The starting design is an antibody Fv modelled against an antitoxin from unclassified Candidatus Gastranaerophilales, possibly just one domain of that protein.

Target: MKTRFYYQIDYIDENGFANYIDTFCENKLKKAKKHWKILSLAQACISRDTYFVLDMYSYQEDETGLAIDDTDEWIKQILPERK

Starting design: VH: DVQLQESGPSLVKPSQTLSLTCSVTGDSITNNDWSWIRKFPGNRLEYMGYVFSNGAKLYNPSLKSRISITRDTSKNQYYLDLNSVTTEDTATYYCANGGGFYWGQGTLVTVSA VL: DIVLTQSPATLSVTPGNSVSLSCRASQSISDFLHWYQQKSHESPRLLIKAADTLMSGIPSRFSGSGSGTDFTLSINSVETEDFGMYFCQQYYDYPYTFGGGTKLEIK

The predicted pose of the binder on its target:
Amino acid sequence: MKTRFYYQIDYIDENGFANYIDTFCENKLKKAKKHWKILSLAQACISRDTYFVLDMYSYQEDETGLAIDDTDEWIKQILPERK
Amino acid sequence: DVQLQESGPSLVKPSQTLSLTCSVTGDSITNNDWSWIRKFPGNRLEYMGYVFSNGAKLYNPSLKSRISITRDTSKNQYYLDLNSVTTEDTATYYCANGGGFYWGQGTLVTVSA
Amino acid sequence: DIVLTQSPATLSVTPGNSVSLSCRASQSISDFLHWYQQKSHESPRLLIKAADTLMSGIPSRFSGSGSGTDFTLSINSVETEDFGMYFCQQYYDYPYTFGGGTKLEIK
């Protein structure tokens, strides 16, 4: 098995709900960060109670390169930076 | 308006698997992150783990070898399985959304021989 | 794990008086802290999100302050319905953790 990664942007609404925005392959982190910054700048003009997160996730591939169901795991928040 | 309801057995024997269901109404389970939280005797609260809107999981490291959180989007439900329970797993179990804004009513699970 | 230490463990108060409850984090958590109220036989209820933001439907006598490591929940003119347990919870880093709680009881 081989571990693969992806990045996902979610919108966190005023009730704390995560709403899917977009997903980026493991080699597109720079593009994902740029997209997050554009969304976050626009949102700052509208509401301070809501925000966007960019998170990193992993999943497993089998020997044939197919994704294995039910192996996805959250790894960390990329943006906004914490710690 | 989002509502959560826990269901499952109230008594489980040591070494068995504790299995609970959270039924969600008022929104699709794919539109949020969902969690399991438990409250021990003595008022200590513990996040057990999450299932994210995209189906990814995150487990508390203290439970990682014993816990499984899954979901069934067609039933709008998510599940807790806790393997190899002991009396130390006796607690009130809550389902909640990831932000902690909506909670179920809680269900007491006692682990006893 | 980030440890949240709540003090005092029990706070006895006469209705009409004001109180402050403390929550201290083992590292900076910015303002990523929630306050919950839990009455007997009920689920926790979110009172204050993000250290200082009062949730809709919560009486204005509740307020929150603090940032970094030291946080305070204040109740101005405590009413009889306010007695119960109060928990802080951080969502700065996984696993999310709760404080040990403060029991607010009638003096």
């Amino acid at each position: 098995m081989k571990t693969r990664f992806y990045y996902q942007i979610d919108y966190i609404d005023e009730n704390g709900f995560a709403n899917y925005i977009d997903t980026f392959c493991e080699n597109k982190l720079k593009k994902a960060k740029k997209h997050w910054k554009i969304l976050s700048l626009a949102q700052a003009c509208i509401s301070r109670d809501t925000y966007f997160v960019l998170d990193m996730y992993s999943y497993q591939e089998d020997e044939t390169g197919l994704a294995i169901d039910d192996t996805d795991e959250w790894i960390k928040q990329i943006l906004p930076e914490r710690k | 308006d989002v509502q959560l309801q826990e269901s499952g057995p109230s008594l489980v024997k040591p070494s068995q698997t504790l299995s609970l269901t959270c039924s969600v109404t008022g929104d699709s389970i794919t539109n949020n992150d969902w969690s399991w939280i438990r409250k021990f005797p003595g008022n200590r609260l513990e996040y057990m783990g999450y299932v994210f809107s995209n189906g990814a999981k995150l487990y508390n490291p203290s439970l990682k070898s014993r816990i499984s959180i899954t979901r069934d989007t067609s039933k709008n439900q998510y599940y807790l399985d806790l393997n190899s329970v002991t009396t130390e797993d006796t607690a009130t179990y809550y389902c909640a959304n990831g932000g902690g804004f909506y909670w179920g009513q809680g269900t007491l699970v006692t682990v006893s021989a | 794990d980030i440890v949240l230490t709540q003090s005092p463990a029990t706070l006895s108060v006469t209705p009409g008086n004001s109180v402050s409850l403390s929550c201290r984090a083992s590292q900076s958590i910015s303002d990523f802290l929630h306050w919950y109220q839990q009455k007997s036989h009920e689920s926790p209820r979110l009172l204050i999100k993000a250290a200082d933001t009062l949730m809709s439907g919560i009486p204005s006598r509740f307020s929150g302050s603090g940032s970094g490591t030291d946080f305070t929940l204040s109740i101005n003119s405590v009413e009889t319905e306010d007695f119960g347990m109060y928990f802080c919870q951080q969502y700065y880093d996984y696993p999310y953790t709760f404080g040990g709680g403060t029991k607010l009881e009638i003096k």

Numbering runs sequentially along each chain, and residues without a VH or VL prefix belong to the target. All structures here are computed, and every gain or loss in binding is a prediction that has not been measured.

VH V2, N32, N97 and Y102 gather around the target's F17. VH F52, VH L58 and VL Y94 meet W74, while CDR-H2 makes hydrogen bonds to Y6, Q8, D72 and W74. CDR-L3 lies along R82 and K83. This design is the current lead until a candidate beats it.

What does VH L58→G do in CDR-H2? It comes out far behind in the prediction. The leucine rests against W74, and without it the complex cannot be placed reliably. Glycine probably both uncovers the indole ring and loosens the backbone.

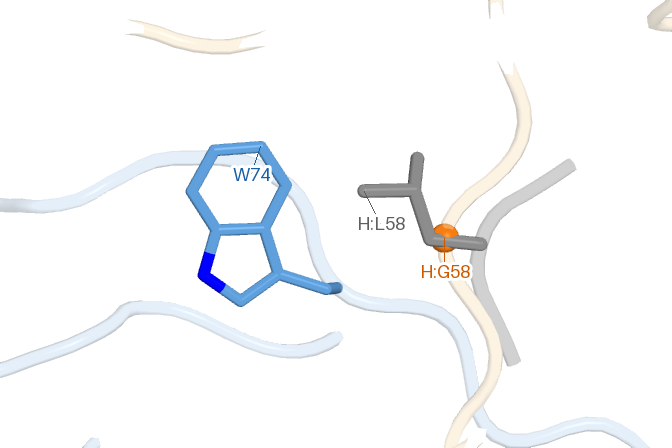
VH L58→G beside W74, with the old side chain in gray, the new in orange and target residues in blue. Dashes in these pictures mark polar contacts in a single prediction; the text counts only contacts that most of the models share.

How does VH N32→R + VH K57→E fare? The calculation strongly disfavors it, and the binding position becomes uncertain. VH N32 touches F17, while VH K57 forms a salt bridge with D70 and backbone hydrogen bonds with D72 and W74. Glutamate might repel those aspartates, or arginine might crowd F17.

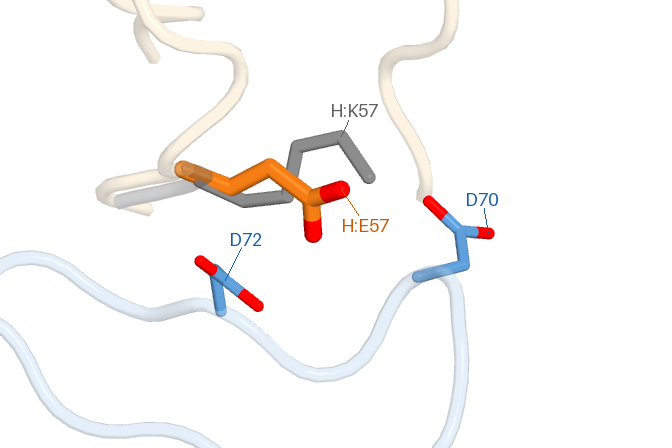
VH K57→E near D70 and D72, with the variant laid onto the earlier pose.

What about the aromatic exchanges VH F101→Y + VL Y94→W? They are predicted to diminish binding sharply. The original rings sit against N15 and G16, and against W74, respectively. Both replacements are larger and may not fit, but there is no dependable geometry to check.

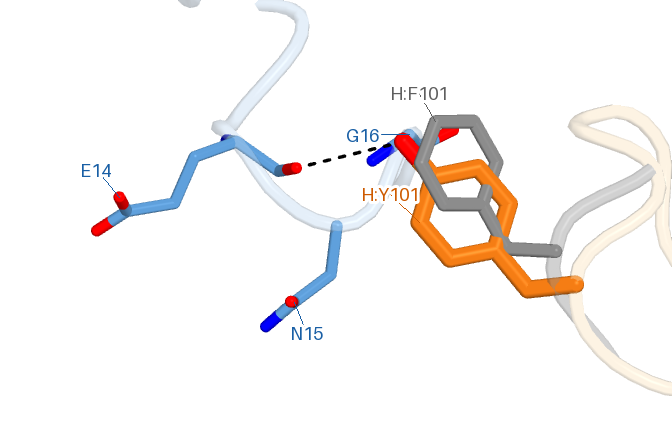
VH F101→Y with E14, N15 and G16.

Does VH D33→V + VL Y91→Q matter? Predicted binding hardly moves, so the lead stays. VH 33 gives up a marginal contact with A18, while VH N31 gains a backbone hydrogen bond to that residue. VL 91 still bonds to R82 through its backbone, which glutamine offers just as tyrosine does.

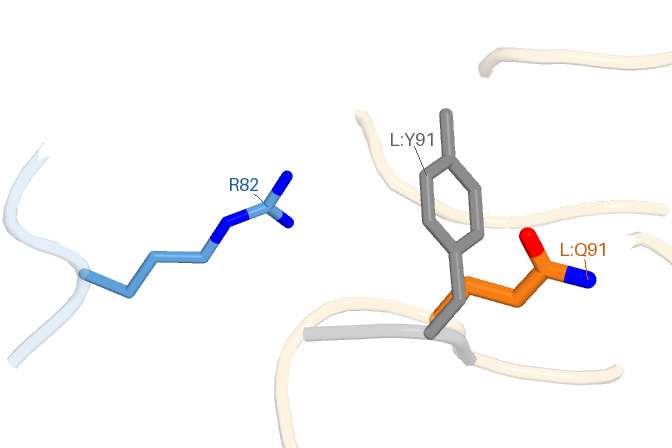
VL Y91→Q beside R82.

And VH N31→S + VH L58→G? This candidate falls well behind in the prediction and yields no trustworthy arrangement. VH N31 only grazes F17 and A18. Removing the leucine from W74 is already costly alone, so we learn little about the serine.

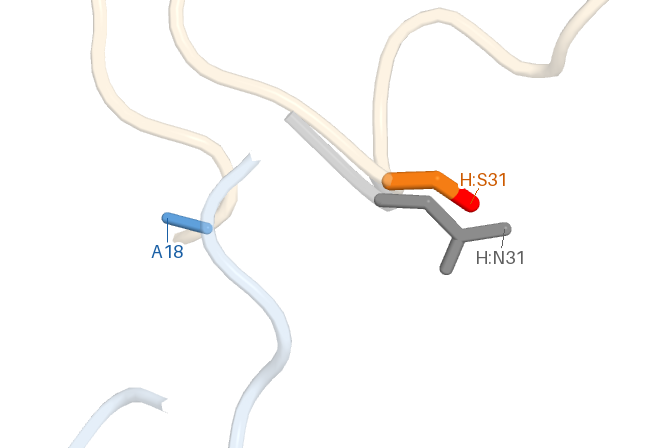
VH N31→S beside A18.

What happens with VL Y94→F in CDR-L3? It is heavily disfavored by the calculation. Tyrosine lies against W74, and losing just its hydroxyl leaves the complex poorly defined. The contacts do not explain this, though a polar tip may matter here.

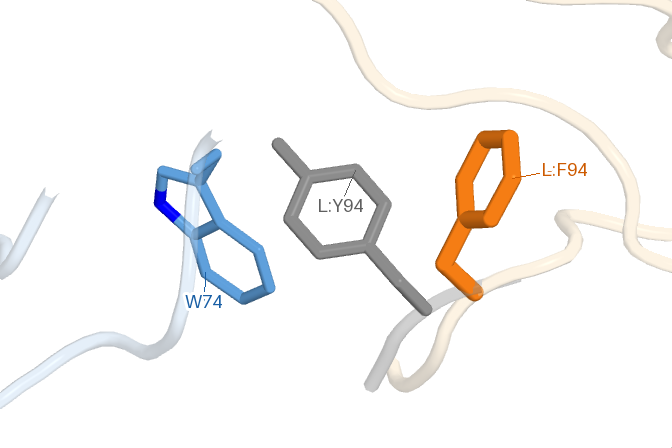
VL Y94→F beside W74.

What if the change is VL Y94→R? It is predicted to boost binding greatly and becomes the current lead. Arginine keeps the contact with W74, and a positive charge near an indole suggests a cation–π attraction. The gain comes despite losing the VH K57 salt bridge to D70, the VL Y91 bond to R82 and the VL D93 contact with K83.

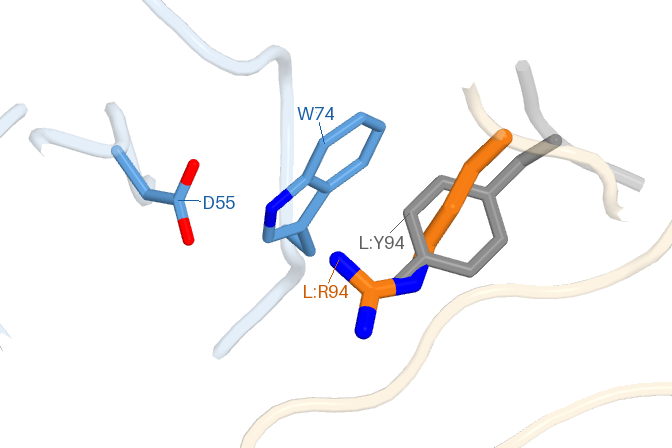
VL Y94→R with D55 and W74.

With that arginine carried forward, where does VH N54→S + VH K57→R land? It lands far behind in the prediction, with no settled placement. VH N54 hydrogen-bonds to Y6 and Q8, which serine may be too short to reach. VH K57 bonds to D72 and W74 through its backbone, but a bulkier side chain could still disturb that pairing.

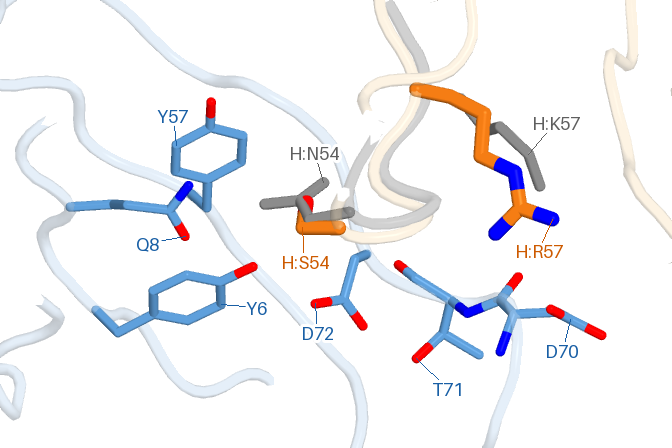
VH N54→S + VH K57→R with Y6, Q8, Y57, D70, T71 and D72.

How about VL Q27→E + VL R94→I? The calculation disfavors the pair by a wide margin. VL 27 loses a faint contact with K83, and isoleucine only skims W74. Losing arginine's reach and charge is the likelier cause, although the changes are not separated.

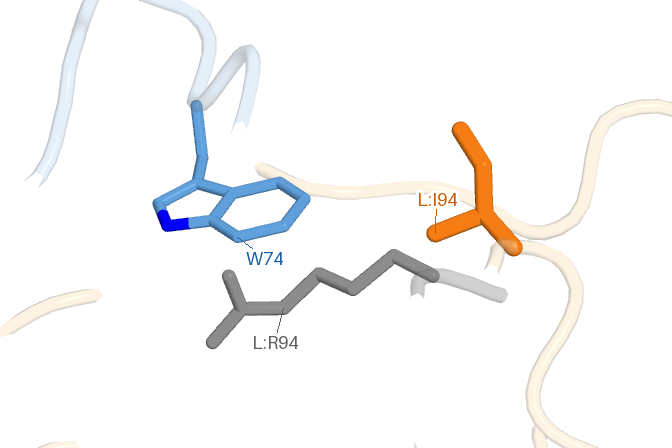
VL R94→I beside W74, with the old binder laid onto the new pose.

What follows from VH F52→L + VL F32→L? Predicted binding is greatly diminished. VH L52 keeps the contact with W74 and also reaches Y57. VL F32, which leans on Y51 in the current lead, gives way to a leucine that merely brushes R82. Flat rings may suit these aromatic partners better, at either position or both.

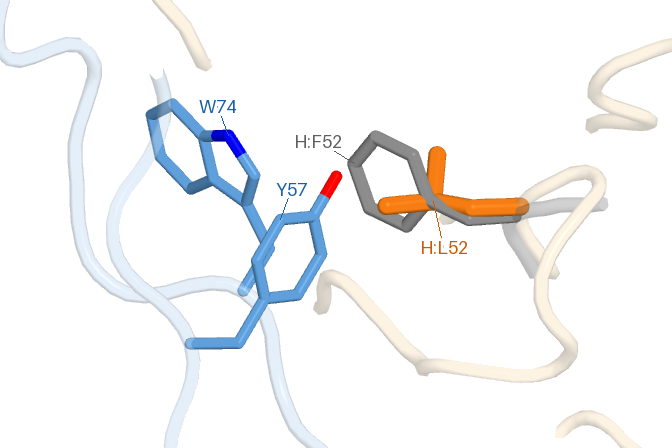
VH F52→L with Y57 and W74.

What does VL Y91→W bring? It comes out behind in the prediction. Both rings make only glancing contact with Y51, so the added bulk buys nothing visible, and the contacts leave the loss unexplained.

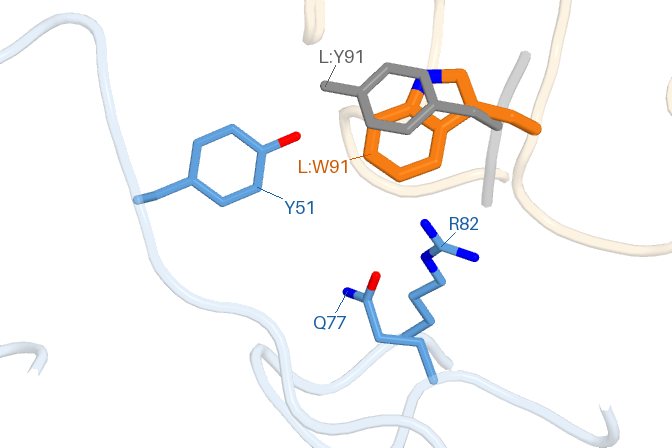
VL Y91→W with Y51, Q77 and R82, the old binder laid onto the new pose.

Does VL R94→K make a difference? It is favored by the calculation and takes over as the current lead. Lysine likewise lies against W74, supporting the idea that a long, positive side chain suits this spot. Its slimmer tip may fit more easily, though the contacts do not distinguish the two.

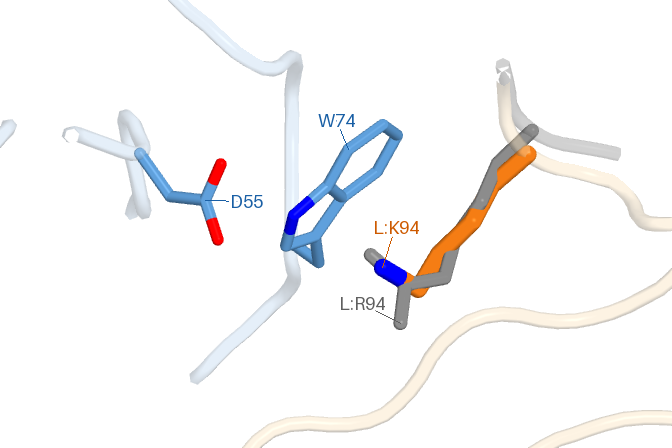
VL R94→K with D55 and W74.

With the lysine in place, what does VH G99→L do in CDR-H3? The prediction is essentially level, and the change is not kept. Leucine turns a slight touch on G16 into a fuller one. There seems to be room here, but little reward for hydrocarbon alone.

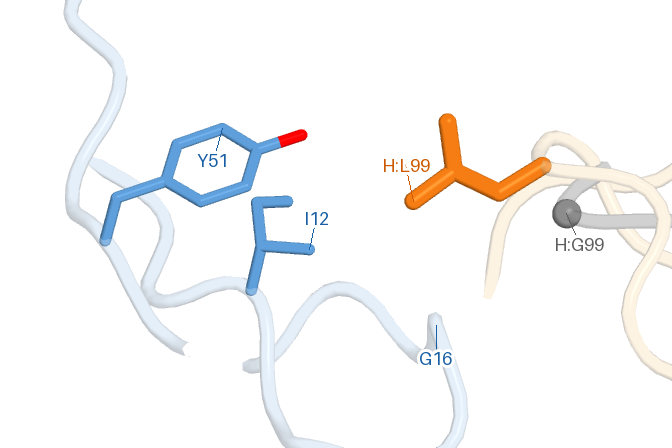
VH G99→L with I12, G16 and Y51.

How does VL Y92→E turn out? It is predicted to weaken binding substantially. Both residues rest against R82 and bond to it through their backbone, so the contacts give no clear reason. Tyrosine's broad face may serve the arginine better than a carboxylate, which is costly to strip of water.

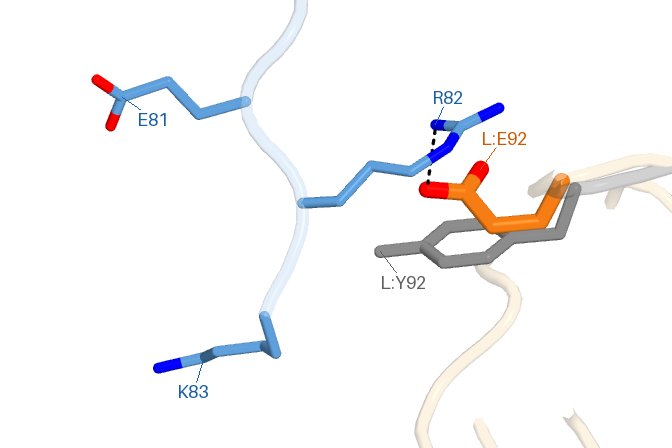
VL Y92→E with E81, R82 and K83.

And VH G99→T? It comes out about even in the calculation, leaving the lead unchanged. Threonine settles against G16, but VH N97 loses F17 and VL D52 loses its salt bridge with R48. These effects may cancel.

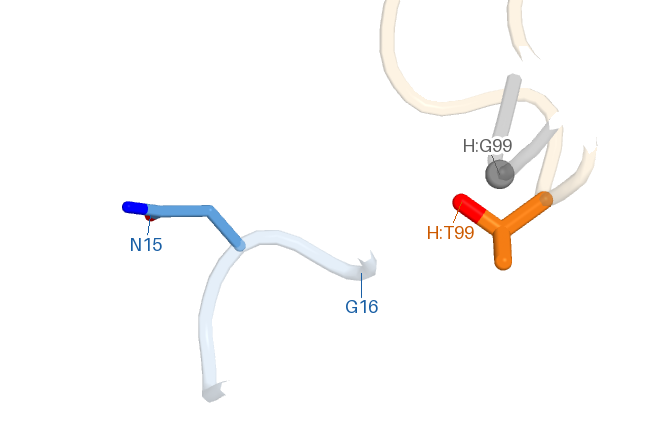
VH G99→T with N15 and G16.

What of VH L58→R? It trails far behind in the prediction. Arginine still meets W74, but the VL D31 salt bridge to R48 and the VL D93 contact with R82 disappear. With VL K94 already at that indole, another positive charge may displace the binder. Since glycine also fares poorly, VH 58 seems to need nonpolar bulk.

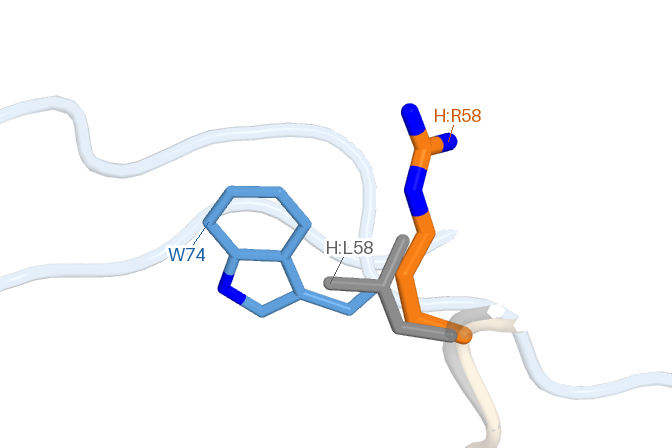
VH L58→R beside W74.

What comes of VH N32→S + VH G99→Q? The pair comes out ahead in the prediction and becomes the current lead. VH S32 keeps the contact with F17 and adds a hydrogen bond to the backbone of A18, while VH W34 now reaches F17 too. VH Q99 lies against G16 and hydrogen-bonds to Y51, which neither leucine nor threonine does. The new polar contacts plausibly explain the gain, but neither change is tested alone.

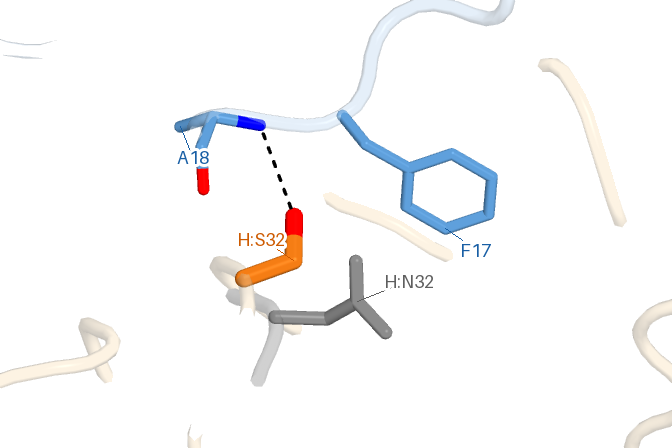
VH N32→S with F17 and A18.

The best design overall thus carries VH N32→S + VH G99→Q + VL Y94→K. It is predicted to bind far better than the start, with a confidently modelled interface.

Final design: VH: DVQLQESGPSLVKPSQTLSLTCSVTGDSITNSDWSWIRKFPGNRLEYMGYVFSNGAKLYNPSLKSRISITRDTSKNQYYLDLNSVTTEDTATYYCANGQGFYWGQGTLVTVSA VL: DIVLTQSPATLSVTPGNSVSLSCRASQSISDFLHWYQQKSHESPRLLIKAADTLMSGIPSRFSGSGSGTDFTLSINSVETEDFGMYFCQQYYDKPYTFGGGTKLEIK

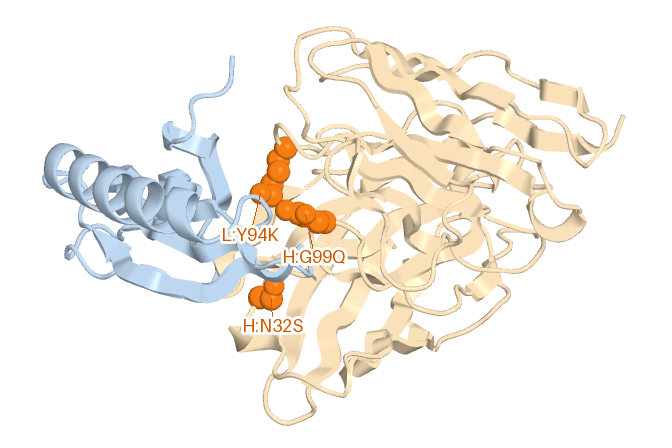
The final complex, with the target in pale blue, the binder in pale orange and side chains that differ from the start as orange spheres.

So what does this target want from a binder? The clearest preferences surround W74. The predictions favor a long, positive side chain at VL 94, lysine above arginine, together with leucine at VH 58. Around F17 and G16 they favor a small polar serine at VH 32 combined with a glutamine at VH 99 that reaches Y51.

The favored designs also keep VL Y92 against R82 and, on the evidence of paired changes only, the rings of VH F52, VH F101 and VL F32, along with VH N54 for Y6 and Q8 and the backbone pairing of VH K57. In the final model, VL K49 and VL D52 add salt bridges to D49 and R48, though neither is varied.

The calculation argues against glycine or arginine at VH 58, phenylalanine at VL 94, tryptophan at VL 91 and glutamate at VL 92. Tryptophan and isoleucine at VL 94 are suspect too, though each is tried only in a pair. Simply filling the space at VH 99 brings no predicted gain.